Researcher: The target is a PRELI/MSF1 domain-containing protein from Sporocadaceae.

Target sequence: MKVFSNSVTFNYSWEEVSTANWQKYGPWNDKSAHVIAVDTISRNVDATTGILRTERLITCKQSAPEWIKSILGGMDTSQVFEISYVNPAEKTVTMVSQNITMSNLVNVQETVVYKPLNAHQTQFVQDARITALCGGWQRIKNSIEDTLVTRFRENAVKGKEGFECVLAMSRLAFAEERAKQAL

Starting binder sequence: KKKKRKIIEELLKRAKEYLEENKEETEEAAAGGSFTESFVAVDDVILAFAALFKLLEELEDDDDD

This is the structural model for those sequences.
């Protein structure tokens, strides 16, 4: 098992971040082209805590080469299970996700938390746990886990940049709406 | 047995080369958000090594038979 951990500060309020995070699967987000389906399995509000729990199945298009698809029996999509928690009292968004596709061979579990640092800044905390489940092939097991940690590290910068673009677009849309209402 | 290990090492090398070449496309896909970003950015790695594990199991099953 290998762990990747990351923490980033966004210069946006928790309200801006939570709104943008909820909307990122919307039809205007060109950055989600690899996501071909998002199915809400359940959504419940805990009557005692007010926490909104949402379960989603996310289907992504694969771009695997022919020799990989041939070995795996012609797969063209992958699936991820996500549970999200929105806690309005503590102002947190927590997302726990894991791969369903090939989870018996490699398990990737990610936990993401958005929480306010102050009125104008939101902290993003990310942890990913990567477990190769192959027996007897320790060198290959280490190679898988190291490769996945490296991919998480390399893509953390792009993920930050991408979400900042979403946040900037959301802020502009709100500014345009206020301008219309002022007329 | 020695030939089988050579084949496995070559397949591992090809998988790593593919993943390095495919890296920019996965980084572009990762721009959609942290949880979507993390899965889309690693899905090709999961698939490449799942294929390798399937081939390894087939080689071990042949040896056991």
């Amino acid at each position: 098992m290998k762990v990747f951990s990351n923490s980033v500060t966004f210069n946006y309020s928790w309200e801006e971040v939570s709104t943008a995070n909820w909307q990122k699967y919307g039809p205007w987000n060109d950055k989600s082209a690899h996501v071909i389906a998002v199915d809400t399995i359940s959504r419940n509000v805990d009557a005692t805590t007010g926490i909104l729990r949402t379960e989603r199945l996310i289907t992504c298009k694969q771009s695997a080469p022919e020799w990989i698809k041939s070995i795996l029996g012609g797969m063209d999509t992958s699936q991820v299970f996500e549970i999200s928690y929105v806690n309005p009292a503590e102002k947190t968004v927590t997302m726990v996700s894991q791969n369903i596709t090939m989870s018996n061979l490699v398990n990737v579990q990610e936990t993401v938390v958005y929480k306010p640092l102050n009125a104008h800044q939101t902290q993003f905390v990310q942890d990913a746990r990567i477990t190769a489940l192959c027996g007897g092939w320790q060198r290959i097991k280490n190679s898988i886990e190291d490769t996945l940690v490296t991919r998480f590290r390399e893509n953390a910068v792009k993920g930050k940049e991408g979400f900042e673009c979403v946040l900037a677009m959301s802020r502009l849309a709100f500014a345009e709406e206020r301008a219309k209402q002022a007329l | 047995k020695k030939k089988k290990r050579k084949i496995i090492e070559e397949l591992l090398k090809r998988a790593k080369e593919y993943l390095e070449e495919n890296k920019e496309e996965t980084e572009e896909a990762a721009a959609g958000g942290s949880f979507t970003e993390s899965f889309v950015a690693v899905d090709d790695v999961i698939l490449a090594f799942a294929a390798l594990f399937k081939l390894l199991e087939e080689l071990e099953d042949d040896d056991d038979d």

Modeller: Every structure and binding effect here is a computer prediction, not a measurement.

Researcher: The first step makes Ser34→Ile in the binder's loop, with Val40→Ile and Ala41→Glu in helix 2. On the target, Ser34 grazes Lys24 and Glu110, Val40 rests on His34 and Cys60, and Ala41 meets Asn155 and hydrogen-bonds through its backbone to Arg151. Where does this variant stand in predicted binding?

Modeller: Behind the starting design, which remains the parent. No reliable bound arrangement emerges. All three side chains grow, so crowding is possible, but no single mutation can be blamed.

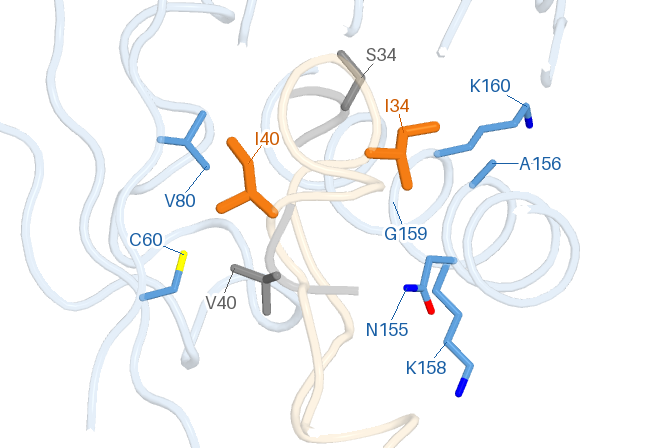
Ser34→Ile and Val40→Ile near target Cys60, Val80 and Asn155, with old side chains gray, new ones orange and target residues blue. Only one of the repeated predictions is pictured each time, with dashes for its possible hydrogen bonds; only those that persist from model to model count as bonds in the text.

Researcher: Take Glu20→Val and Ala29→Ile in helix 1, with Asp43→Met in helix 2. Glu20 has no stable partner, Ala29 brushes target Lys31 and His34, and Asp43 hydrogen-bonds to target Ser78. Does this undermine what the parent does well?

Modeller: No, it is predicted to build on it, and becomes the parent. Val20 stays free, Ile29 lies against target His34, and Met43 against target Asn99. Added packing and the removal of a charge from the interface may both contribute.

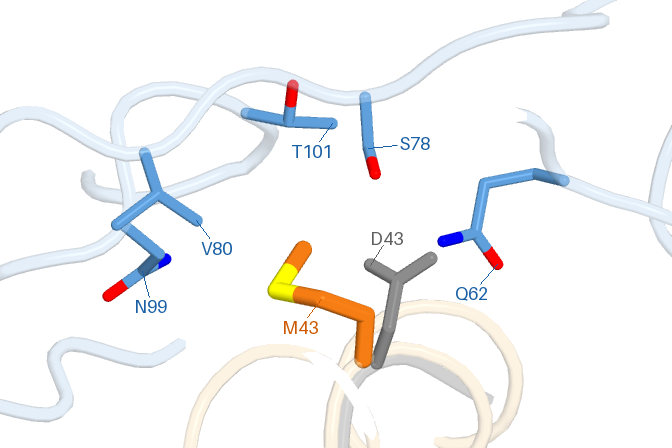
Asp43→Met with target Ser78, Val80 and Asn99.

Researcher: Phe53→Ile changes a helix 2 residue touching target Leu105 and Cys134. Is that a predicted gain, loss or neutral?

Modeller: A gain, and it is carried forward. Ile53 keeps both partners and adds target Ile144, while binder Met43 reaches target Val80. A compact branched side chain probably fits this hydrophobic patch better than a flat ring.

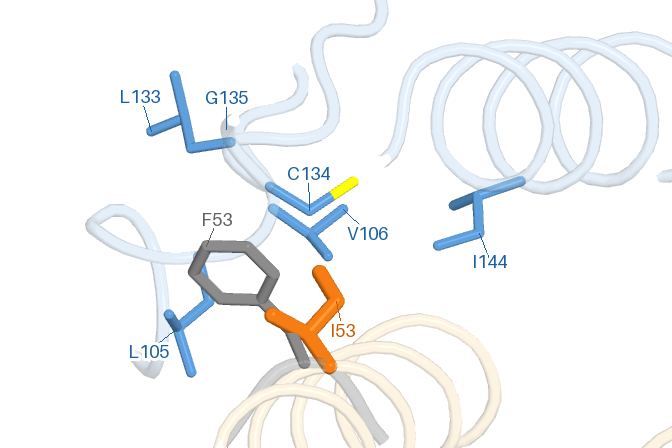
Phe53→Ile with target Leu105, Cys134 and Ile144.

Researcher: Glu25, in helix 1, hydrogen-bonds to target Ser63, and Lys54, in helix 2, lies across target Ile71 and Leu105. Are Glu25→Arg and Lys54→His likely to reinforce the interaction?

Modeller: No, they are predicted to weaken it, so the parent stays. Arg25 loses the hydrogen bond and only skims target Gln62. His54 keeps Ile71 but misses Leu105, perhaps lacking lysine's reach. Either loss could matter.

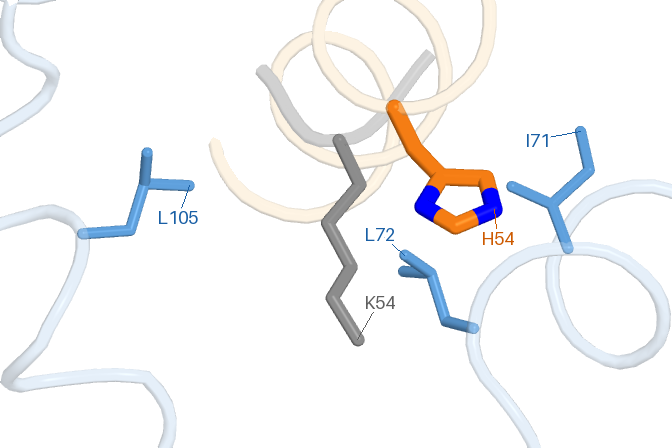
Lys54→His with target Ile71, Leu72 and Leu105.

Researcher: In helix 1, Tyr18 sits on target Pro65 and Ile68. Where does Tyr18→Val stand against the parent?

Modeller: Behind it in predicted binding, and it is dropped. Val18 keeps both partners and even adds target Trp67, so local contacts don't explain this. Farther away, binder Phe35 loses target Met95 and Val112, suggesting that the binder sits differently.

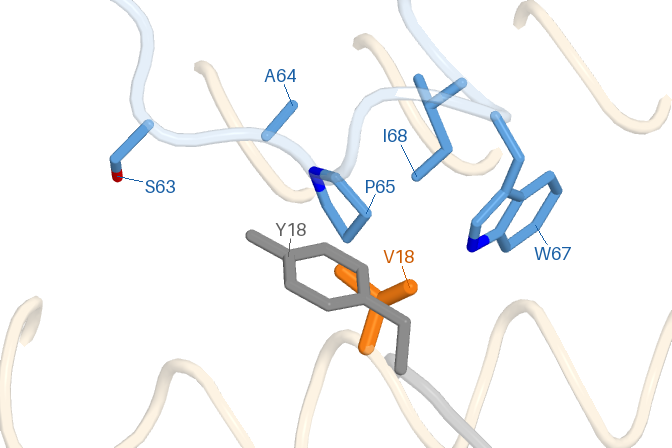
Tyr18→Val with target Pro65, Trp67 and Ile68.

Researcher: Consider Lys23→Tyr in helix 1, with Leu47→Ile and Leu56→Thr in helix 2. On the target, Lys23 touches Arg151 and forms a salt bridge with Glu154, Leu47 meets Gln62 and Leu72, and Leu56 meets Trp137 and Ile140. Do these undermine the parent?

Modeller: Yes, severely in the prediction, and none is kept. The complex has no dependable model. Tyrosine cannot form that salt bridge, and threonine brings a hydroxyl to a greasy patch, but these are only candidate causes.

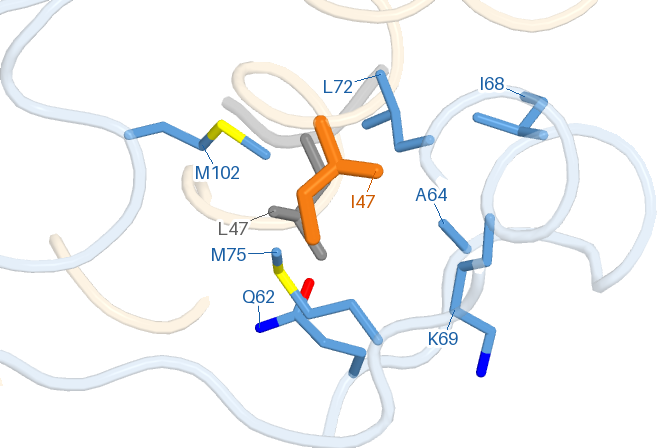
Leu47→Ile with target Gln62, Ile68 and Leu72.

Researcher: Helix 1's Glu27 touches target Lys158 and lies near the like-charged target Glu154. Ile53 contacts target Leu105, Cys134 and Ile144. How would you label Glu27→Lys with Ile53→Val: gain, loss or neutral?

Modeller: A large predicted loss, leaving the parent in place. Lys27 hardly reaches Lys158, which may now repel it. Val53 gives up its patch for target Trp137 and may be too short to fill it. The two effects can't be separated.

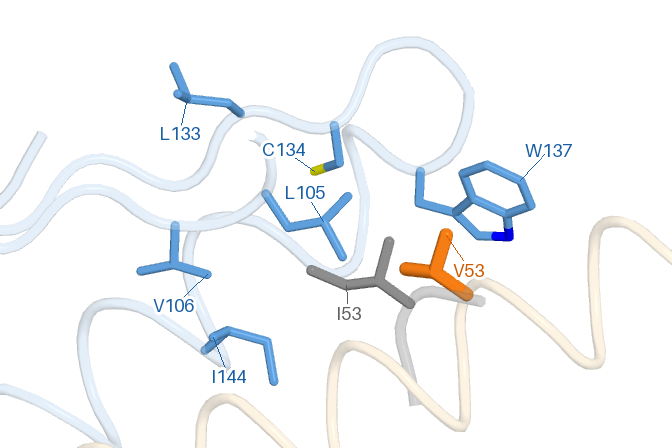
Ile53→Val with target Leu105, Cys134, Trp137 and Ile144.

Researcher: Lys23 still meets target Arg151 and Glu154. Ala30, in helix 1, touches target Asn155, and Ala50, in helix 2, nestles against target Leu72, Met102 and Leu105. Would Lys23→Val, Ala30→Val and Ala50→Leu reinforce binding?

Modeller: No, predicted binding is far weaker, with no trustworthy placement of the binder, so they are discarded. The salt bridge is again impossible, and there may be no room for larger residues where the alanines sit.

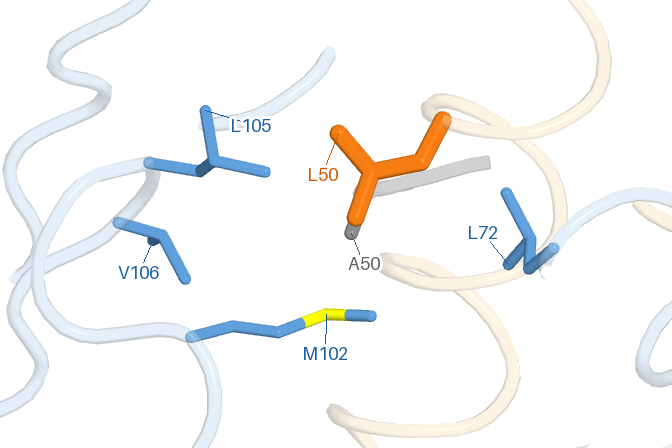
Ala50→Leu with target Leu72, Met102 and Leu105.

Researcher: Now Asn22→Met and Gly32→Ala in helix 1, with Leu47→Trp. Asn22 hydrogen-bonds to target Arg151, Gly32's backbone to target Lys24, and Leu47 touches target Gln62 and Leu72. How does this compare with the parent?

Modeller: It is predicted to fall far behind, and the parent stays. Both hydrogen bonds vanish, and Ala32 leans on target Lys31. Trp47 spreads onto further target residues, including Ile68, Met75 and Ser78, yet binder Phe35 and Thr36 lose packing. The bulky ring may displace the helix, though the other mutations could also be responsible.

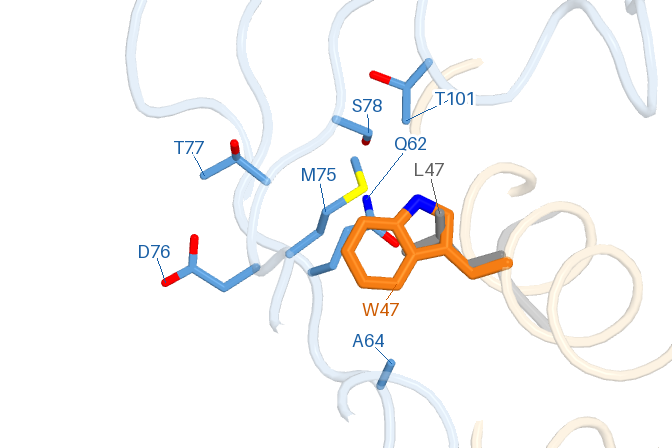
Leu47→Trp with target Gln62, Met75 and Ser78.

Researcher: Ala31, late in helix 1, grazes target Lys158 and Gly162. Phe39, in helix 2, covers the target's sheet at Val80, Ser97, Gln98, Asn99, Val108 and Glu110. Do Ala31→Pro and Phe39→His undermine the parent?

Modeller: Yes, the predicted damage is large, and both are rejected. No convincing complex forms. Proline may distort helix 1, and the more polar histidine may be a poor substitute for a well-buried phenyl ring.

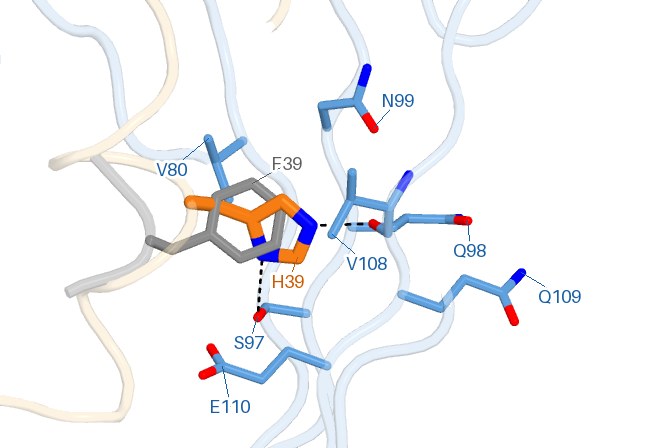
Phe39→His with target Val80, Asn99, Val108 and Glu110.

Researcher: Glu27 still lies by target Glu154 and Lys158. Phe35, opening helix 2, touches target Asn21, Met95, Val112, Tyr114, Phe124 and Phe163. Is Glu27→Gln with Phe35→Pro a gain, a loss or neutral?

Modeller: A predicted gain, giving a new parent. Gln27 keeps Lys158 without the repulsion from Glu154. Pro35 retains only Met95, Val112 and Tyr114, but proline often suits a helix's first turn. Either mutation could account for the improvement.

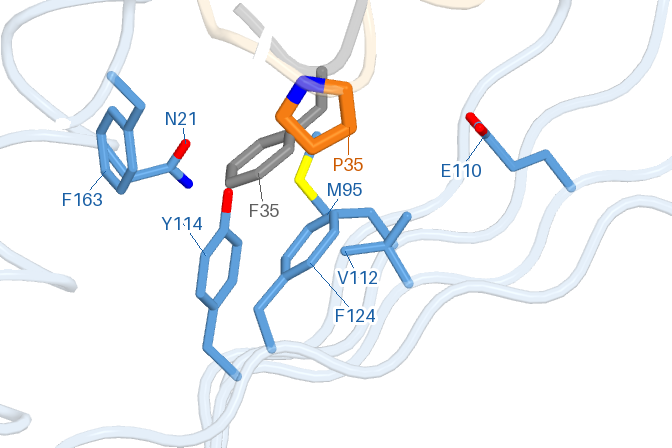
Phe35→Pro with target Met95, Val112, Tyr114 and Phe163.

Researcher: On the target, Tyr18 meets Ala64, Pro65 and Ile68; helix 2's Ile46 meets Asn99, Val106 and Val108; and Leu56 meets Trp137 and Ile140. Are Tyr18→Trp, Ile46→Phe and Leu56→Phe likely to strengthen the interaction?

Modeller: No, they are expected to weaken it greatly, and are set aside. The binder finds no credible position. Larger rings at all three sites may overfill the interface, though which one matters is unknown.

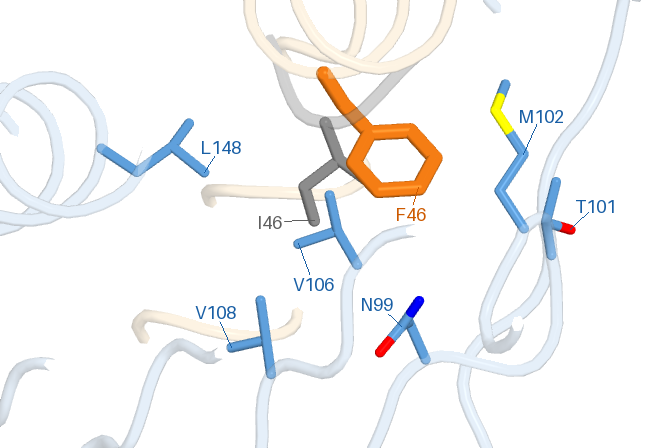
Ile46→Phe with target Asn99, Val106 and Val108.

Researcher: Glu37, early in helix 2, only brushes target Lys24. Where does Glu37→Gly stand?

Modeller: Far behind the parent in predicted binding, so Glu37 stays. Gly37 has no lasting contact, and binder Pro35 and Thr36 change partners. So faint a lost contact hardly explains the drop. Glycine may loosen this turn, or the charge may matter at a distance.

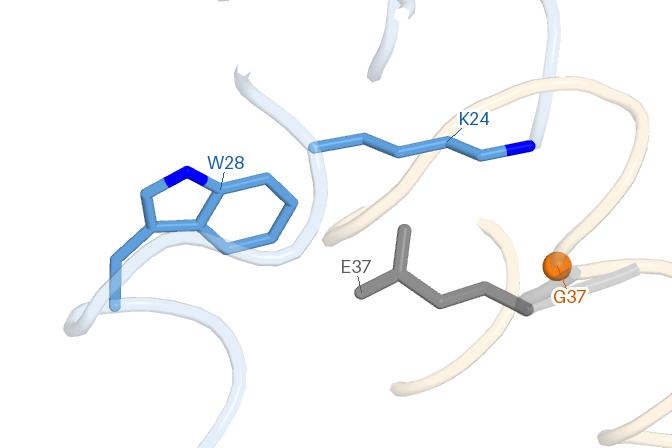
Glu37→Gly with target Lys24 and Trp28.

Researcher: In helix 1, Ala15 skims target Trp67, and Ala31 skims target Lys158 and Gly162. Do Ala15→Val and Ala31→Arg undercut the parent?

Modeller: No, they are predicted to improve on it, and both are carried forward. Val15 now presses on Trp67, plausibly closing a hydrophobic gap. Arg31 lies along Lys158, where its long chain may offset the like charges. Their separate effects are unknown.

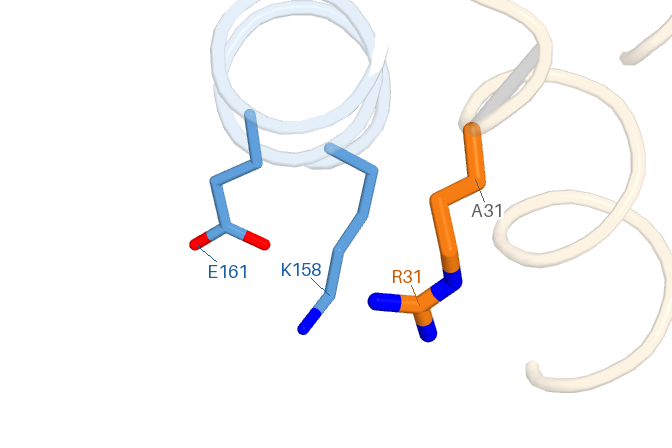
Ala31→Arg with target Lys158 and Glu161.

Researcher: Thr36, in helix 2, touches target Ile58 and hydrogen-bonds to target Glu82. Gain, loss or neutral for Thr36→Gly?

Modeller: A predicted loss, so threonine stays. Gly36 loses both contacts and merely grazes target Lys24. Threonine probably suits this spot because it offers a methyl group for packing and a hydroxyl for the carboxylate.

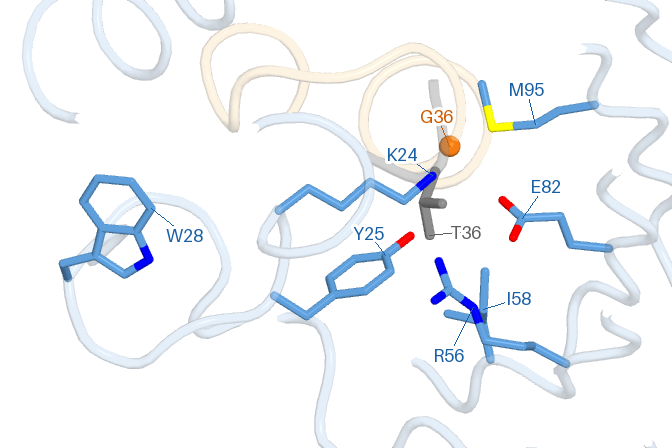
Thr36→Gly with target Lys24, Ile58 and Glu82.

Researcher: Glu37 lightly touches target Lys24, and Val42, a little farther along helix 2, rests on target Phe152. Would Glu37→Asn and Val42→Ser reinforce the interaction?

Modeller: No, they likely weaken it by this prediction, and neither is kept. Asn37 just brushes target Asp30, Ser32 and Val35. Ser42 keeps Phe152 and hydrogen-bonds to target Asn155, but that may not repay the loss of hydrophobic surface or of Glu37.

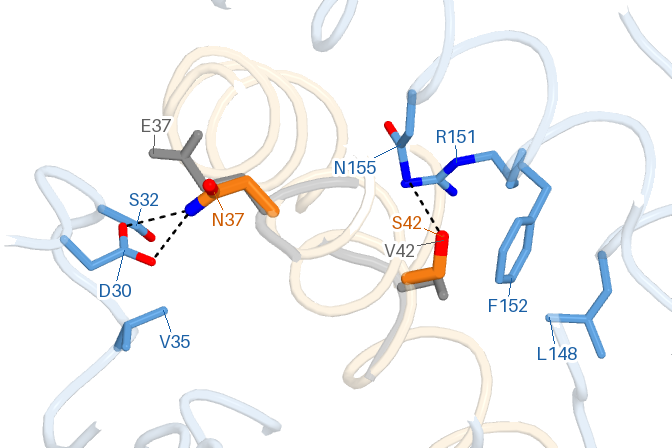
Val42→Ser and Glu37→Asn with target Asp30, Ser32, Phe152 and Asn155.

Researcher: Tyr18 sits on target Pro65 and Ile68, and Ala30 on target Asn155. Where do Tyr18→Phe and Ala30→Asp leave the design?

Modeller: Behind the parent in predicted binding, so both are dropped. Phe18 keeps the same partners, while Asp30 scarcely touches Asn155 or target Lys158. Aspartate may pack poorly here, but a role for the missing tyrosine hydroxyl can't be excluded.

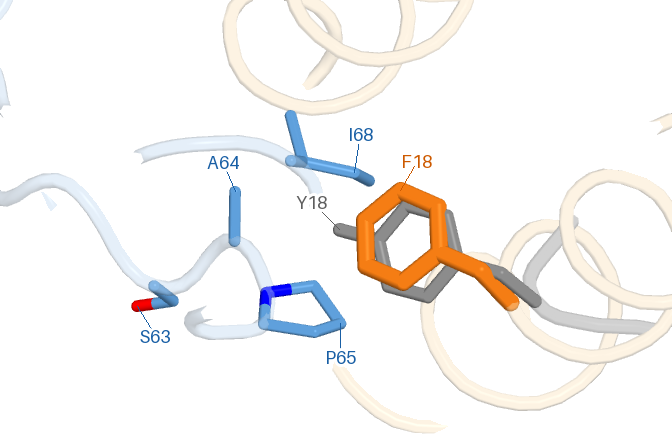
Tyr18→Phe with target Ser63, Pro65 and Ile68.

Researcher: Take Thr26→Glu in helix 1, with Ser38→Gly and Leu56→Met in helix 2. On the target, Thr26 grazes Arg151 and Asn155, Ser38 grazes Glu110, Gln126 and Asn155, and Leu56 lies on Trp137 and Ile140. Do they undermine the parent?

Modeller: No, they are predicted to build on it, and are kept. Glu26 forms a salt bridge with Arg151 and a hydrogen bond to Asn155, while binder Glu9 pairs with target Arg139. Gly38 has no steady partner, and Met56 keeps leucine's contacts. Glu26 is the most plausible contributor, though it isn't isolated.

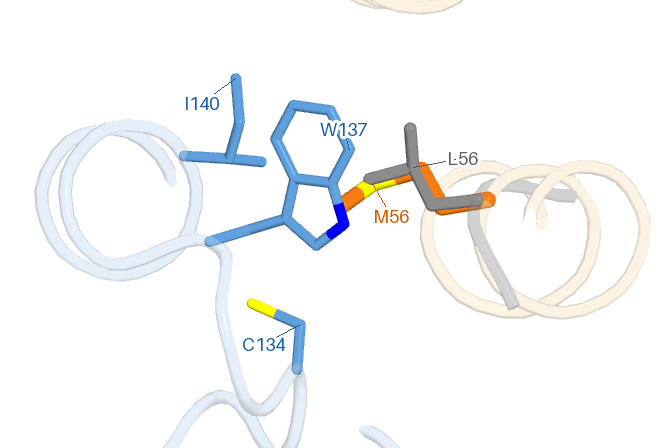
Leu56→Met with target Cys134, Trp137 and Ile140.

Researcher: Which design is best overall?

Modeller: That last variant, which is predicted to bind far better than the start and has a confidently modelled interface.

Final binder sequence: KKKKRKIIEELLKRVKEYLVENKEEEQEIARGGSPTEGFVAVMDVILAFAALIKLMEELEDDDDD

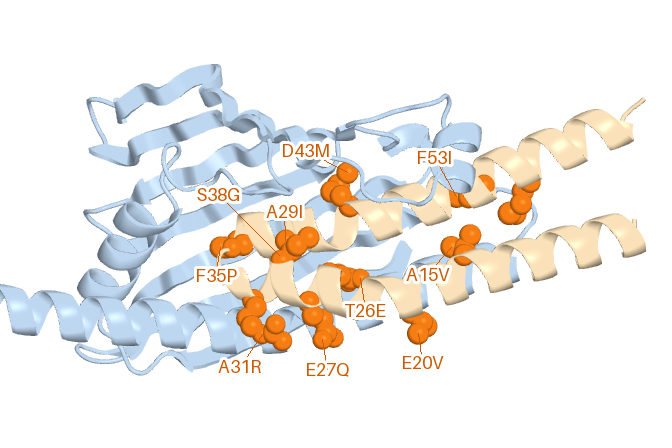
The final complex, with the target pale blue, the binder pale orange and side chains that differ from the start as orange spheres.

Researcher: What does this target want from a binder?

Modeller: The predictions favor a mostly hydrophobic helix 2 with closely fitted side chains. Binder Phe39, Met43 and Ile46 cover the target's sheet around Asn99, while Leu47, Ala50, Ile53 and Met56 meet its hydrophobic residues from Leu72 to Ile140. Single mutations support isoleucine over phenylalanine at binder position 53, and keeping Tyr18, Thr36 and Glu37.

On helix 1, they favor packing by Val15 and Tyr18 around target Trp67 and Pro65, then polar residues along the target's long helix: Lys23 for Glu154, Glu26 for Arg151, and neutral Gln27 beside Lys158. Most of that evidence comes from combined mutations.

They disfavor glycine at binder positions 36 and 37, although it is tolerated at 38. Less certainly, they argue against added bulk at 46, 47 and 50, more polar residues at 39 and 42, and losing Lys23. Extra contacts alone do not ensure better predicted binding.